Substitutions in an antibody against a Rhizobium DUF1320 protein

The target is a DUF1320 domain-containing protein from Rhizobium: MAAYATLADLLARAGEDEILQVADRDGDGAADQDVIASAIAAAESEINGYIGARYRLPLSTIPDLVTTWAVSIARYHLHRDGAPEHVVRDWKSAMDGLRDVARSLVSLPVSDGAQPSADDAGRVILVKQRPAWGGFGGFP

The starting antibody Fv, with its heavy chain (HC) and light chain (LC) each numbered sequentially: VH: QVQLKESGPGLVAPSQSLSITCTVSGFSLAYYRMSWIRQPPGKGLEWLGVIYLTGKKQYNSAFLSRLSISKDNSKSQVFLKMNSLQTDDTAIYYCVRRKINGLDVWGAGTTVTVSS VL: DVLMTQTPLSLPVSLGDQASISCRSSQSLLDSDGDNNLEWYLQKPGQSPQLLIYKATNRGSGVPDRFSGSGSGTDFTLKINRVEAEDLGLYYCFQSLYLPYTFGGGTKLEIK

Predicted complex (target, then binder):
Amino acid sequence: MAAYATLADLLARAGEDEILQVADRDGDGAADQDVIASAIAAAESEINGYIGARYRLPLSTIPDLVTTWAVSIARYHLHRDGAPEHVVRDWKSAMDGLRDVARSLVSLPVSDGAQPSADDAGRVILVKQRPAWGGFGGFP
Amino acid sequence: QVQLKESGPGLVAPSQSLSITCTVSGFSLAYYRMSWIRQPPGKGLEWLGVIYLTGKKQYNSAFLSRLSISKDNSKSQVFLKMNSLQTDDTAIYYCVRRKINGLDVWGAGTTVTVSS
Amino acid sequence: DVLMTQTPLSLPVSLGDQASISCRSSQSLLDSDGDNNLEWYLQKPGQSPQLLIYKATNRGSGVPDRFSGSGSGTDFTLKINRVEAEDLGLYYCFQSLYLPYTFGGGTKLEIK
């Protein structure tokens, strides 16, 4: 089963210093491996909750967009005491994208092993980078 | 139990290359920075370089042109290569785990003697 | 390179004495987060070095409370409250703020 995101993906997005800081639960100056794994697993579970009704899981190939969202969500979860504004903004953008997929406004660019459901057939909208933007009172 | 074990050539002729392998156990290389440090006979400690979680490296500028550090996370191995050895490169070479809070685990070191 | 100067070079003591080792850096080791990037290491005879103190004042894991670090900026001190036989060896300070990272020249703690 291919992972949606890895430690390497988190390090590339957030930088090593942030990851070492937010994932160090026991104060020893190193990232806790199970804290990282738990955040990635939580992100995967959330994503699967949005896409699972429309795509056969596990995905046979992982689109770059799914990795982008998984990293944003995992990074957000790692900031347990409150995330910086740009981390919150990226998380909200990921959740907006996932809601668009769940509402059939966007289709994931996936291989034959992870096709949209029959009621989504013929709808092809390439996913674009969403503008960063705050002010969300309406998330569930 | 965390362990670091260096394995090197022992004796090397001048102008030749040094290769040392550090095999680690008890932790994942993907989650820790690793450093190389040496100690010439009867002298103090000299920092050589570090390899970060991502595989990015920083070297002591005194060795930049002849020093290479790499790792293989899947084999739990860190590598040191140094070219163009001279007799003043004779030293004990240490593989060392680096946390933000210091160089917390040191290998036993491997002695490298550069002699004709 | 940041020069790390340790004094004394040799420190003869009797067991049970207090020992004090000084480390001075040619540049401030205080970073923008307010941390001093100064560490202390002990190398016992025939052994690899071991971490004693990080960020100038914090004891490493398993380090007895008879070891304490103090100082800030350019001047740092390691104190050993009651020297024990296992404390004998070479002490090094180390700066990890400016590349290349550099060690002090060492202080030998030995029996009178």
């Amino acid at each position: 089963m291919a992972a949606y995101a890895t430690l390497a993906d988190l390090l590339a997005r957030a930088g090593e210093d942030e990851i070492l800081q937010v994932a160090d639960r026991d104060g020893d100056g190193a990232a806790d491996q199970d804290v990282i794994a738990s955040a990635i697993a939580a992100a995967e579970s959330e994503i699967n909750g949005y896409i699972g009704a429309r795509y056969r899981l596990p995905l046979s190939t992982i689109p770059d967009l799914v990795t982008t969202w998984a990293v944003s969500i995992a990074r957000y979860h790692l900031h347990r005491d409150g995330a910086p504004e740009h981390v919150v903004r990226d998380w909200k953008s990921a959740m907006d994208g996932l809601r668009d997929v769940a509402r059939s406004l966007v289709s994931l660019p996936v291989s034959d092993g992870a096709q949209p459901s029959a009621d989504d057939a013929g709808r092809v909208i390439l996913v674009k980078q969403r503008p960063a933007w705050g002010g969300f009172g309406g998330f569930p | 139990q965390v362990q670091l074990k260096e394995s090197g050539p022992g004796l090397v002729a001048p102008s030749q290359s040094l290769s040392i392998t550090c095999t680690v156990s008890g932790f994942s290389l993907a989650y820790y920075r690793m450093s190389w440090i040496r100690q010439p006979p009867g002298k103090g400690l000299e920092w050589l370089g570090v390899i970060y979680l991502t595989g990015k490296k920083q070297y002591n500028s005194a060795f930049l042109s002849r020093l290479s550090i790499s790792k293989d996370n899947s084999k739990s191995q860190v590598f040191l290569k140094m070219n163009s050895l001279q007799t003043d490169d004779t030293a004990i070479y240490y593989c060392v785990r680096r946390k933000i809070n210091g160089l917390d685990v040191w290998g036993a070191g491997t002695t490298v003697t550069v002699s004709s | 390179d940041v020069l790390m100067t340790q004094t004394p070079l040799s420190l003869p003591v009797s067991l049970g004495d207090q020992a004090s080792i000084s480390c001075r850096s040619s540049q401030s080791l205080l970073d923008s987060d307010g941390d001093n990037n100064l560490e202390w290491y002990l190398q016992k005879p025939g052994q690899s070095p071991q971490l004693l103190i990080y960020k100038a004042t914090n004891r490493g894991s398993g380090v007895p409370d008879r070891f304490s670090g103090s100082g800030s900026g350019t001047d740092f001190t390691l104190k050993i409250n009651r020297v024990e036989a296992e404390d004998l060896g070479l002490y090094y300070c180390f700066q990890s703020l400016y590349l290349p990272y550099t060690f002090g020249g060492g202080t030998k703690l030995e029996i009178k």

All structures and outcomes here are computed predictions, not measurements.

Q: Would HC Y32R/K99T be a step backward for this binder?

A: Yes, predicted binding worsens. In the starting design, HC Y32 in CDR-H1 rests on target A30, while HC K99 in CDR-H3 lies along the target's D28, G29 and A30 and forms a salt bridge with D28. Threonine is too short and lacks the charge for that bridge, but either substitution could be responsible. The candidate has no reliable pose, so the start remains the running best.

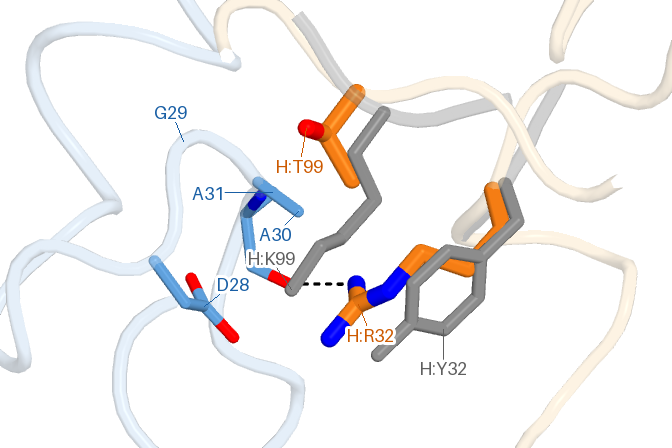
HC Y32R/K99T beside target D28, G29, A30 and A31, with old side chains gray, new ones orange and target residues blue. Dashes in these pictures mark polar contacts in a single prediction; only those that persist from model to model count as bonds in the text.

Q: Which tag fits the HC Y52R candidate: better, worse or tie?

A: Worse, by prediction. HC Y52 in CDR-H2 packs against target E16. Arginine might seem a natural partner for glutamate, yet the model cannot place this candidate with confidence. E16 already pairs with HC R33, so a ring to lean on may serve it better than another positive charge.

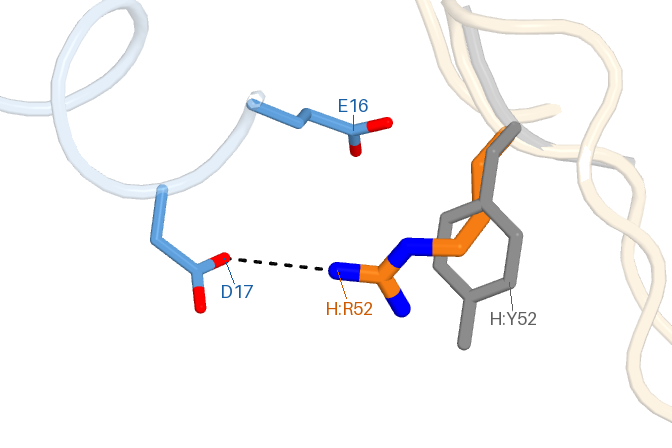
HC Y52R with target E16 and D17.

Q: Will HC Y31S let the binder engage the target more strongly?

A: No, much less strongly in the model. HC Y31 in CDR-H1 packs against three helical target residues, L7, Q33 and I36. Serine has neither the reach nor the nonpolar surface to cover them, which probably explains why no dependable complex emerges.

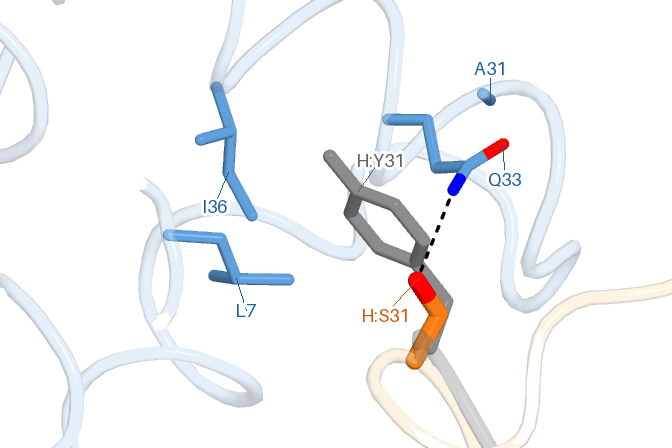
HC Y31S with target L7, A31, Q33 and I36.

Q: Would HC S28Q/Y31I be preferred over the running best?

A: No, the running best is predicted to bind far better. HC S28 only grazes target Q33, so the loss of Y31 is the likelier cause, though the two are not separated here. Isoleucine is hydrophobic, but may be too short and branched to span L7, Q33 and I36. Its placement remains uncertain.

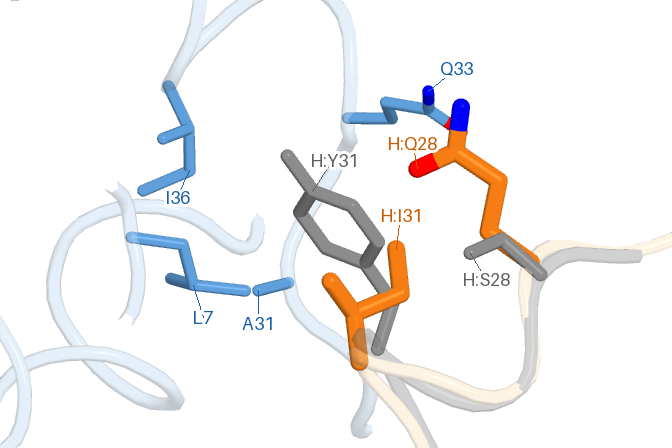
HC S28Q/Y31I laid onto the earlier design's pose, near target L7, A31, Q33 and I36.

Q: Would HC Y32I/T54S set this binder back?

A: Yes, predicted binding falls sharply, and the docking becomes unreliable. The candidate gives up the ring that touches target A30, along with the methyl group of HC T54, a CDR-H2 residue packed against target L11. Both changes trim surface that could pack, and their shares of the loss are unknown.

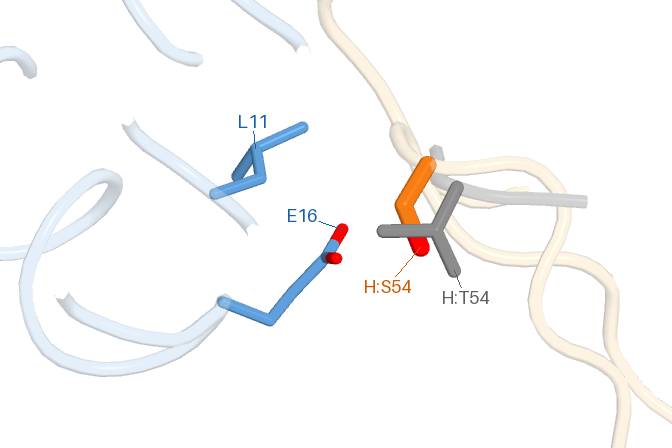
HC T54S with target L11 and E16.

Q: Better, worse or tie for HC Y31R/R33S?

A: Worse, the model says, with no trustworthy pose. HC R33 in CDR-H1 forms salt bridges with target E16 and D17, which serine cannot do, and the Y31 ring goes too. Curiously, the drop is smaller than for Y31S alone. The contacts do not explain why.

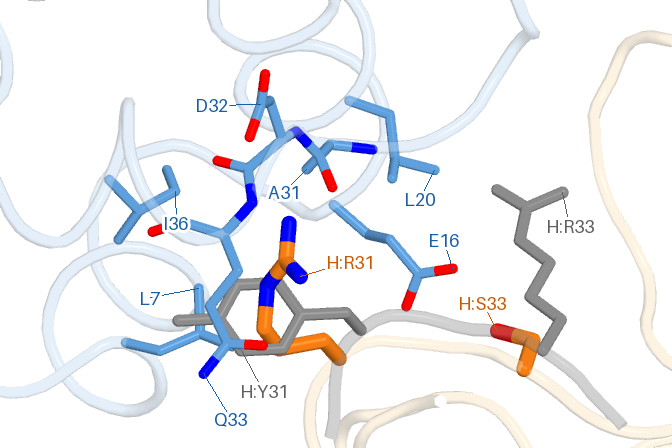
HC Y31R/R33S laid onto the earlier design's pose, near target L7, E16, L20, A31, D32, Q33 and I36.

Q: Will HC L53I strengthen the hold on the target?

A: No, the predicted hold is far weaker. HC L53 in CDR-H2 packs against target L11 and E16, and its backbone hydrogen-bonds to E16. Isoleucine is the same size but branches closer to the backbone. With no convincing pose to inspect, we can only infer that this site is sensitive to shape.

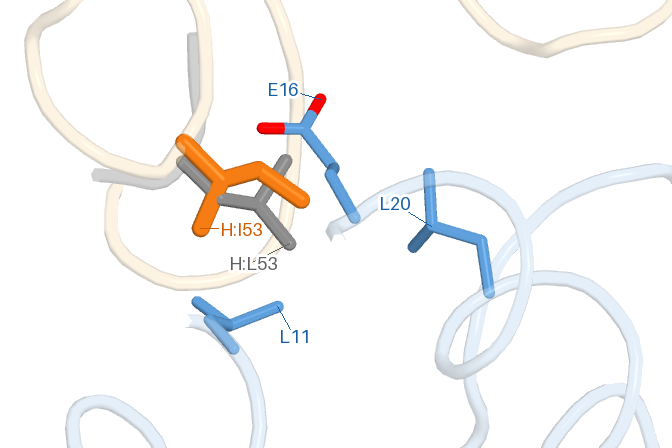
HC L53I with target L11, E16 and L20.

Q: Would you pick HC L53N/K99R over the running best?

A: No, the running best is expected to bind much better. Asparagine roughly resembles leucine in outline but would bring a polar amide to target L11. Arginine keeps the charge that pairs with target D28, in a bulkier form. The binding mode is unresolved, and neither substitution can be blamed alone.

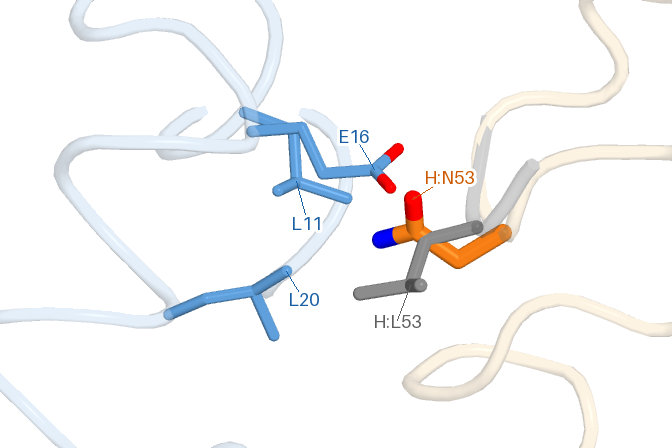
HC L53N laid onto the earlier design's pose, near target L11, E16 and L20.

Q: Would HC R33D/L53M be a step backward?

A: Yes, a large one in predicted binding. Aspartate would face target E16 and D17 with their own charge, probably turning attraction into repulsion. Methionine also replaces the leucine against L11 with a longer, more flexible chain. No firm pose is found, so their separate effects stay hidden.

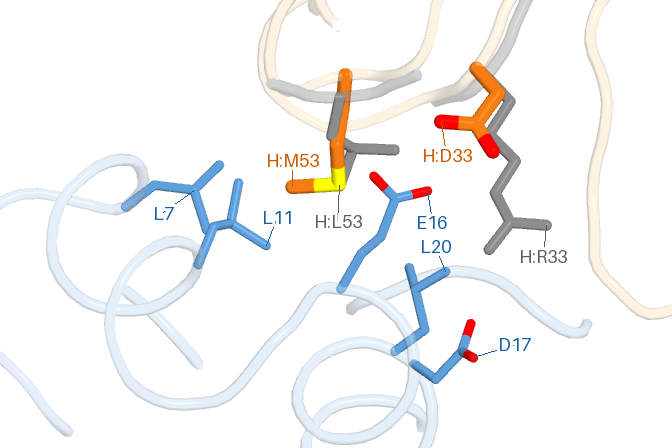
HC R33D/L53M laid onto the earlier design's pose, near target L7, L11, E16, D17 and L20.

Q: How would you tag HC L53F: better, worse or tie?

A: Worse, and by a wide predicted margin. Phenylalanine is hydrophobic, but its ring may not fit where leucine meets target L11 and E16, and the model settles on no clear arrangement. Taken with L53I, this suggests that hydrophobicity alone is not enough here.

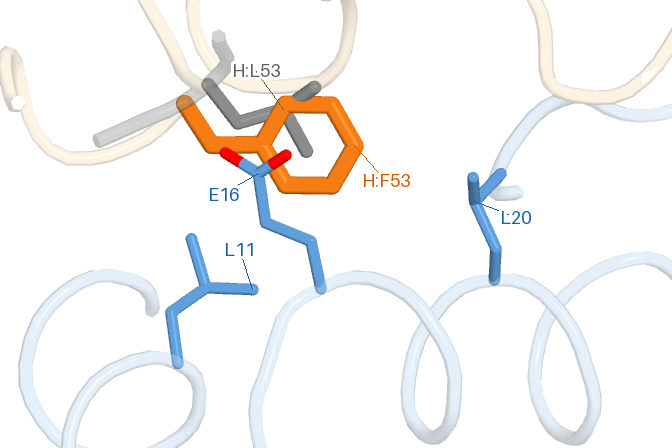
HC L53F with target L11, E16 and L20.

Q: Will HC Y32F/N101R make the binder engage more strongly?

A: No, less strongly, as computed. Y32F removes only a hydroxyl from the ring on target A30. HC N101 in CDR-H3 hydrogen-bonds to the backbone of target G27 and packs on D28. Arginine would complement that aspartate's charge but may overshoot the backbone bond. This is conjecture, since the substitutions come together and the pose is doubtful.

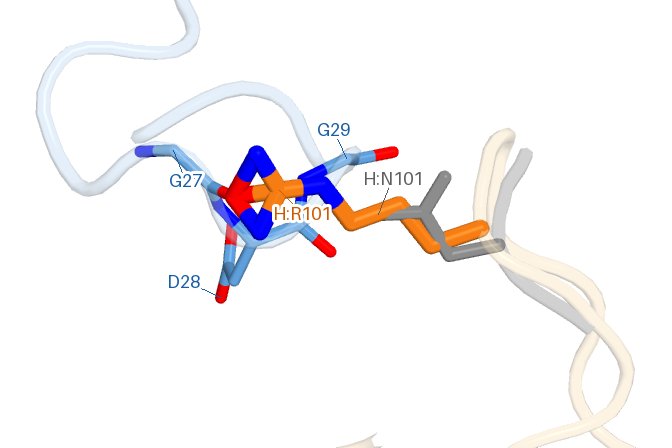
HC N101R with target G27, D28 and G29.

Q: Would HC Y32L/Y52H be favored over the running best?

A: No, the prediction strongly favors the running best. Two tyrosines, one against target A30 and the other against E16, give way to smaller side chains. Reduced packing is a plausible cause, though the complex is too uncertain to show where.

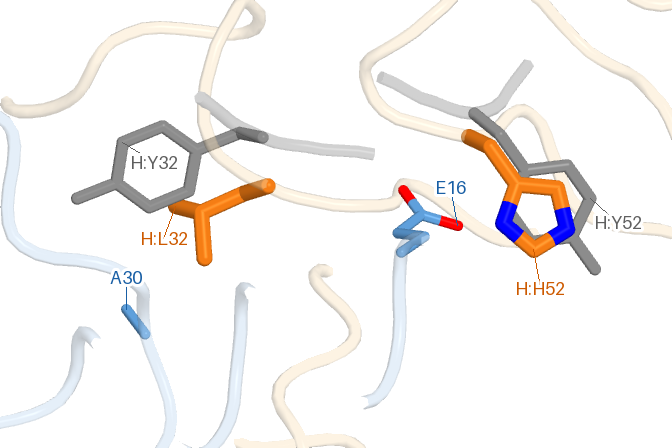
HC Y32L/Y52H with target E16 and A30.

Q: Would HC S28D be a step backward for this binder?

A: No, a step forward in predicted binding. This CDR-H1 position sits at the rim of the interface, and aspartate brushes target Q33 just as lightly as serine does. The contacts therefore do not account for the gain. S28D is carried forward as the running best.

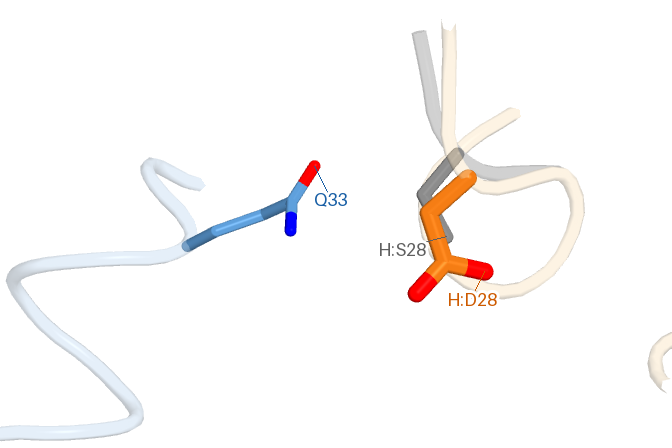
HC S28D with target Q33.

Q: Better, worse or tie for HC M34F with LC N37L?

A: Better, according to the model. Neither position, in CDR-H1 and CDR-L1 respectively, makes lasting contact with the target before or after. However, HC Y31 now also packs on target A31. The substitutions may act indirectly by adjusting how the loops sit, though neither can be credited alone. Both join S28D in the running best.

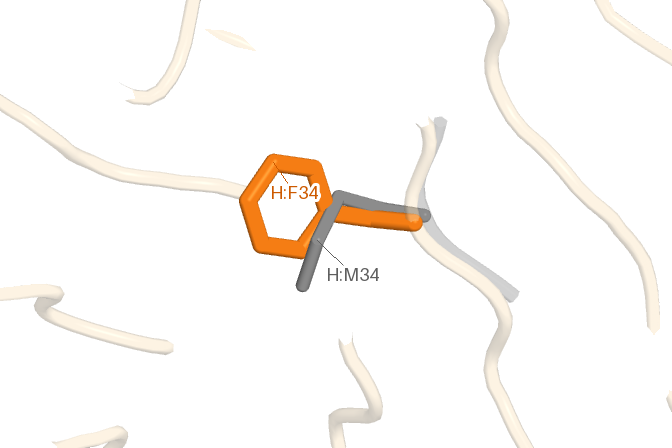
HC M34F, with no target residue close enough to be drawn.

Q: Will HC Q58D/I100L let the binder engage the target more strongly?

A: Yes, more strongly, by prediction. HC position 58 in CDR-H2 has no stable target contact as either residue. In CDR-H3, L100 does what I100 does, packing on target L20 and G29 and making a backbone-to-backbone hydrogen bond with G29. Leucine may fit a little more comfortably, but the contacts are unchanged and the gain belongs to the pair. Both are kept.

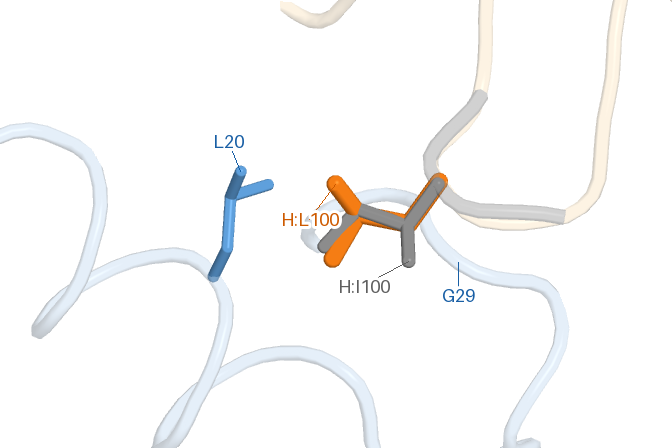
HC I100L with target L20 and G29.

The best design overall carries HC S28D/M34F/Q58D/I100L and LC N37L. It has a confidently modelled interface and is predicted to bind far better than the start.

Its sequence is: VH: QVQLKESGPGLVAPSQSLSITCTVSGFDLAYYRFSWIRQPPGKGLEWLGVIYLTGKKDYNSAFLSRLSISKDNSKSQVFLKMNSLQTDDTAIYYCVRRKLNGLDVWGAGTTVTVSS VL: DVLMTQTPLSLPVSLGDQASISCRSSQSLLDSDGDNLLEWYLQKPGQSPQLLIYKATNRGSGVPDRFSGSGSGTDFTLKINRVEAEDLGLYYCFQSLYLPYTFGGGTKLEIK

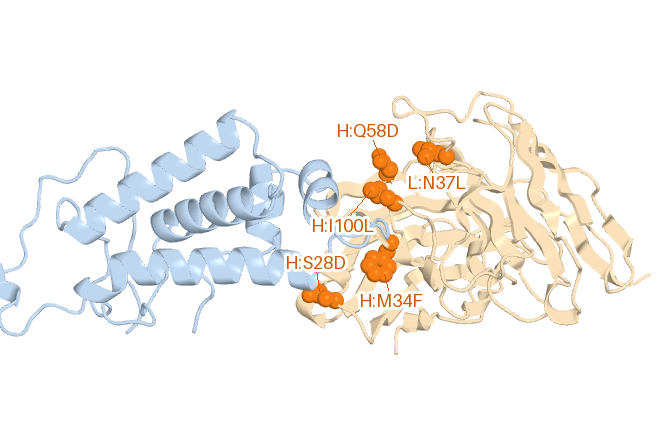
The whole final complex, with the target pale blue, the binder pale orange and side chains that differ from the start as orange spheres.

So what does this target want? The predictions favor an interface carried by the heavy chain. Against the target's helices, they favor tyrosine at HC 31 to cover L7, Q33 and I36, tyrosine at HC 52 against E16, and leucine at HC 53 against L11 and E16. HC R33 supplies a positive charge for E16, although its bridge to D17 is absent from the final model, and HC T54 adds packing on L11.

Along the target's G27 to A31 loop, the favored design has HC Y32 on A30, HC K99 paired with D28, and HC N101 bonded to the backbone of G27 and D28. An aliphatic side chain at HC 100 reaches L20 and G29. The evidence for HC 32, 33, 54, 99 and 101 is less direct, because each is only changed alongside another position.

The predictions argue against shrinking HC Y31, reshaping HC L53, giving up the salt bridges, or swapping a packing residue for arginine just because an acid is nearby. They favor preserving these contacts while exploring the rim, the supporting loop positions and conservative changes at HC 100.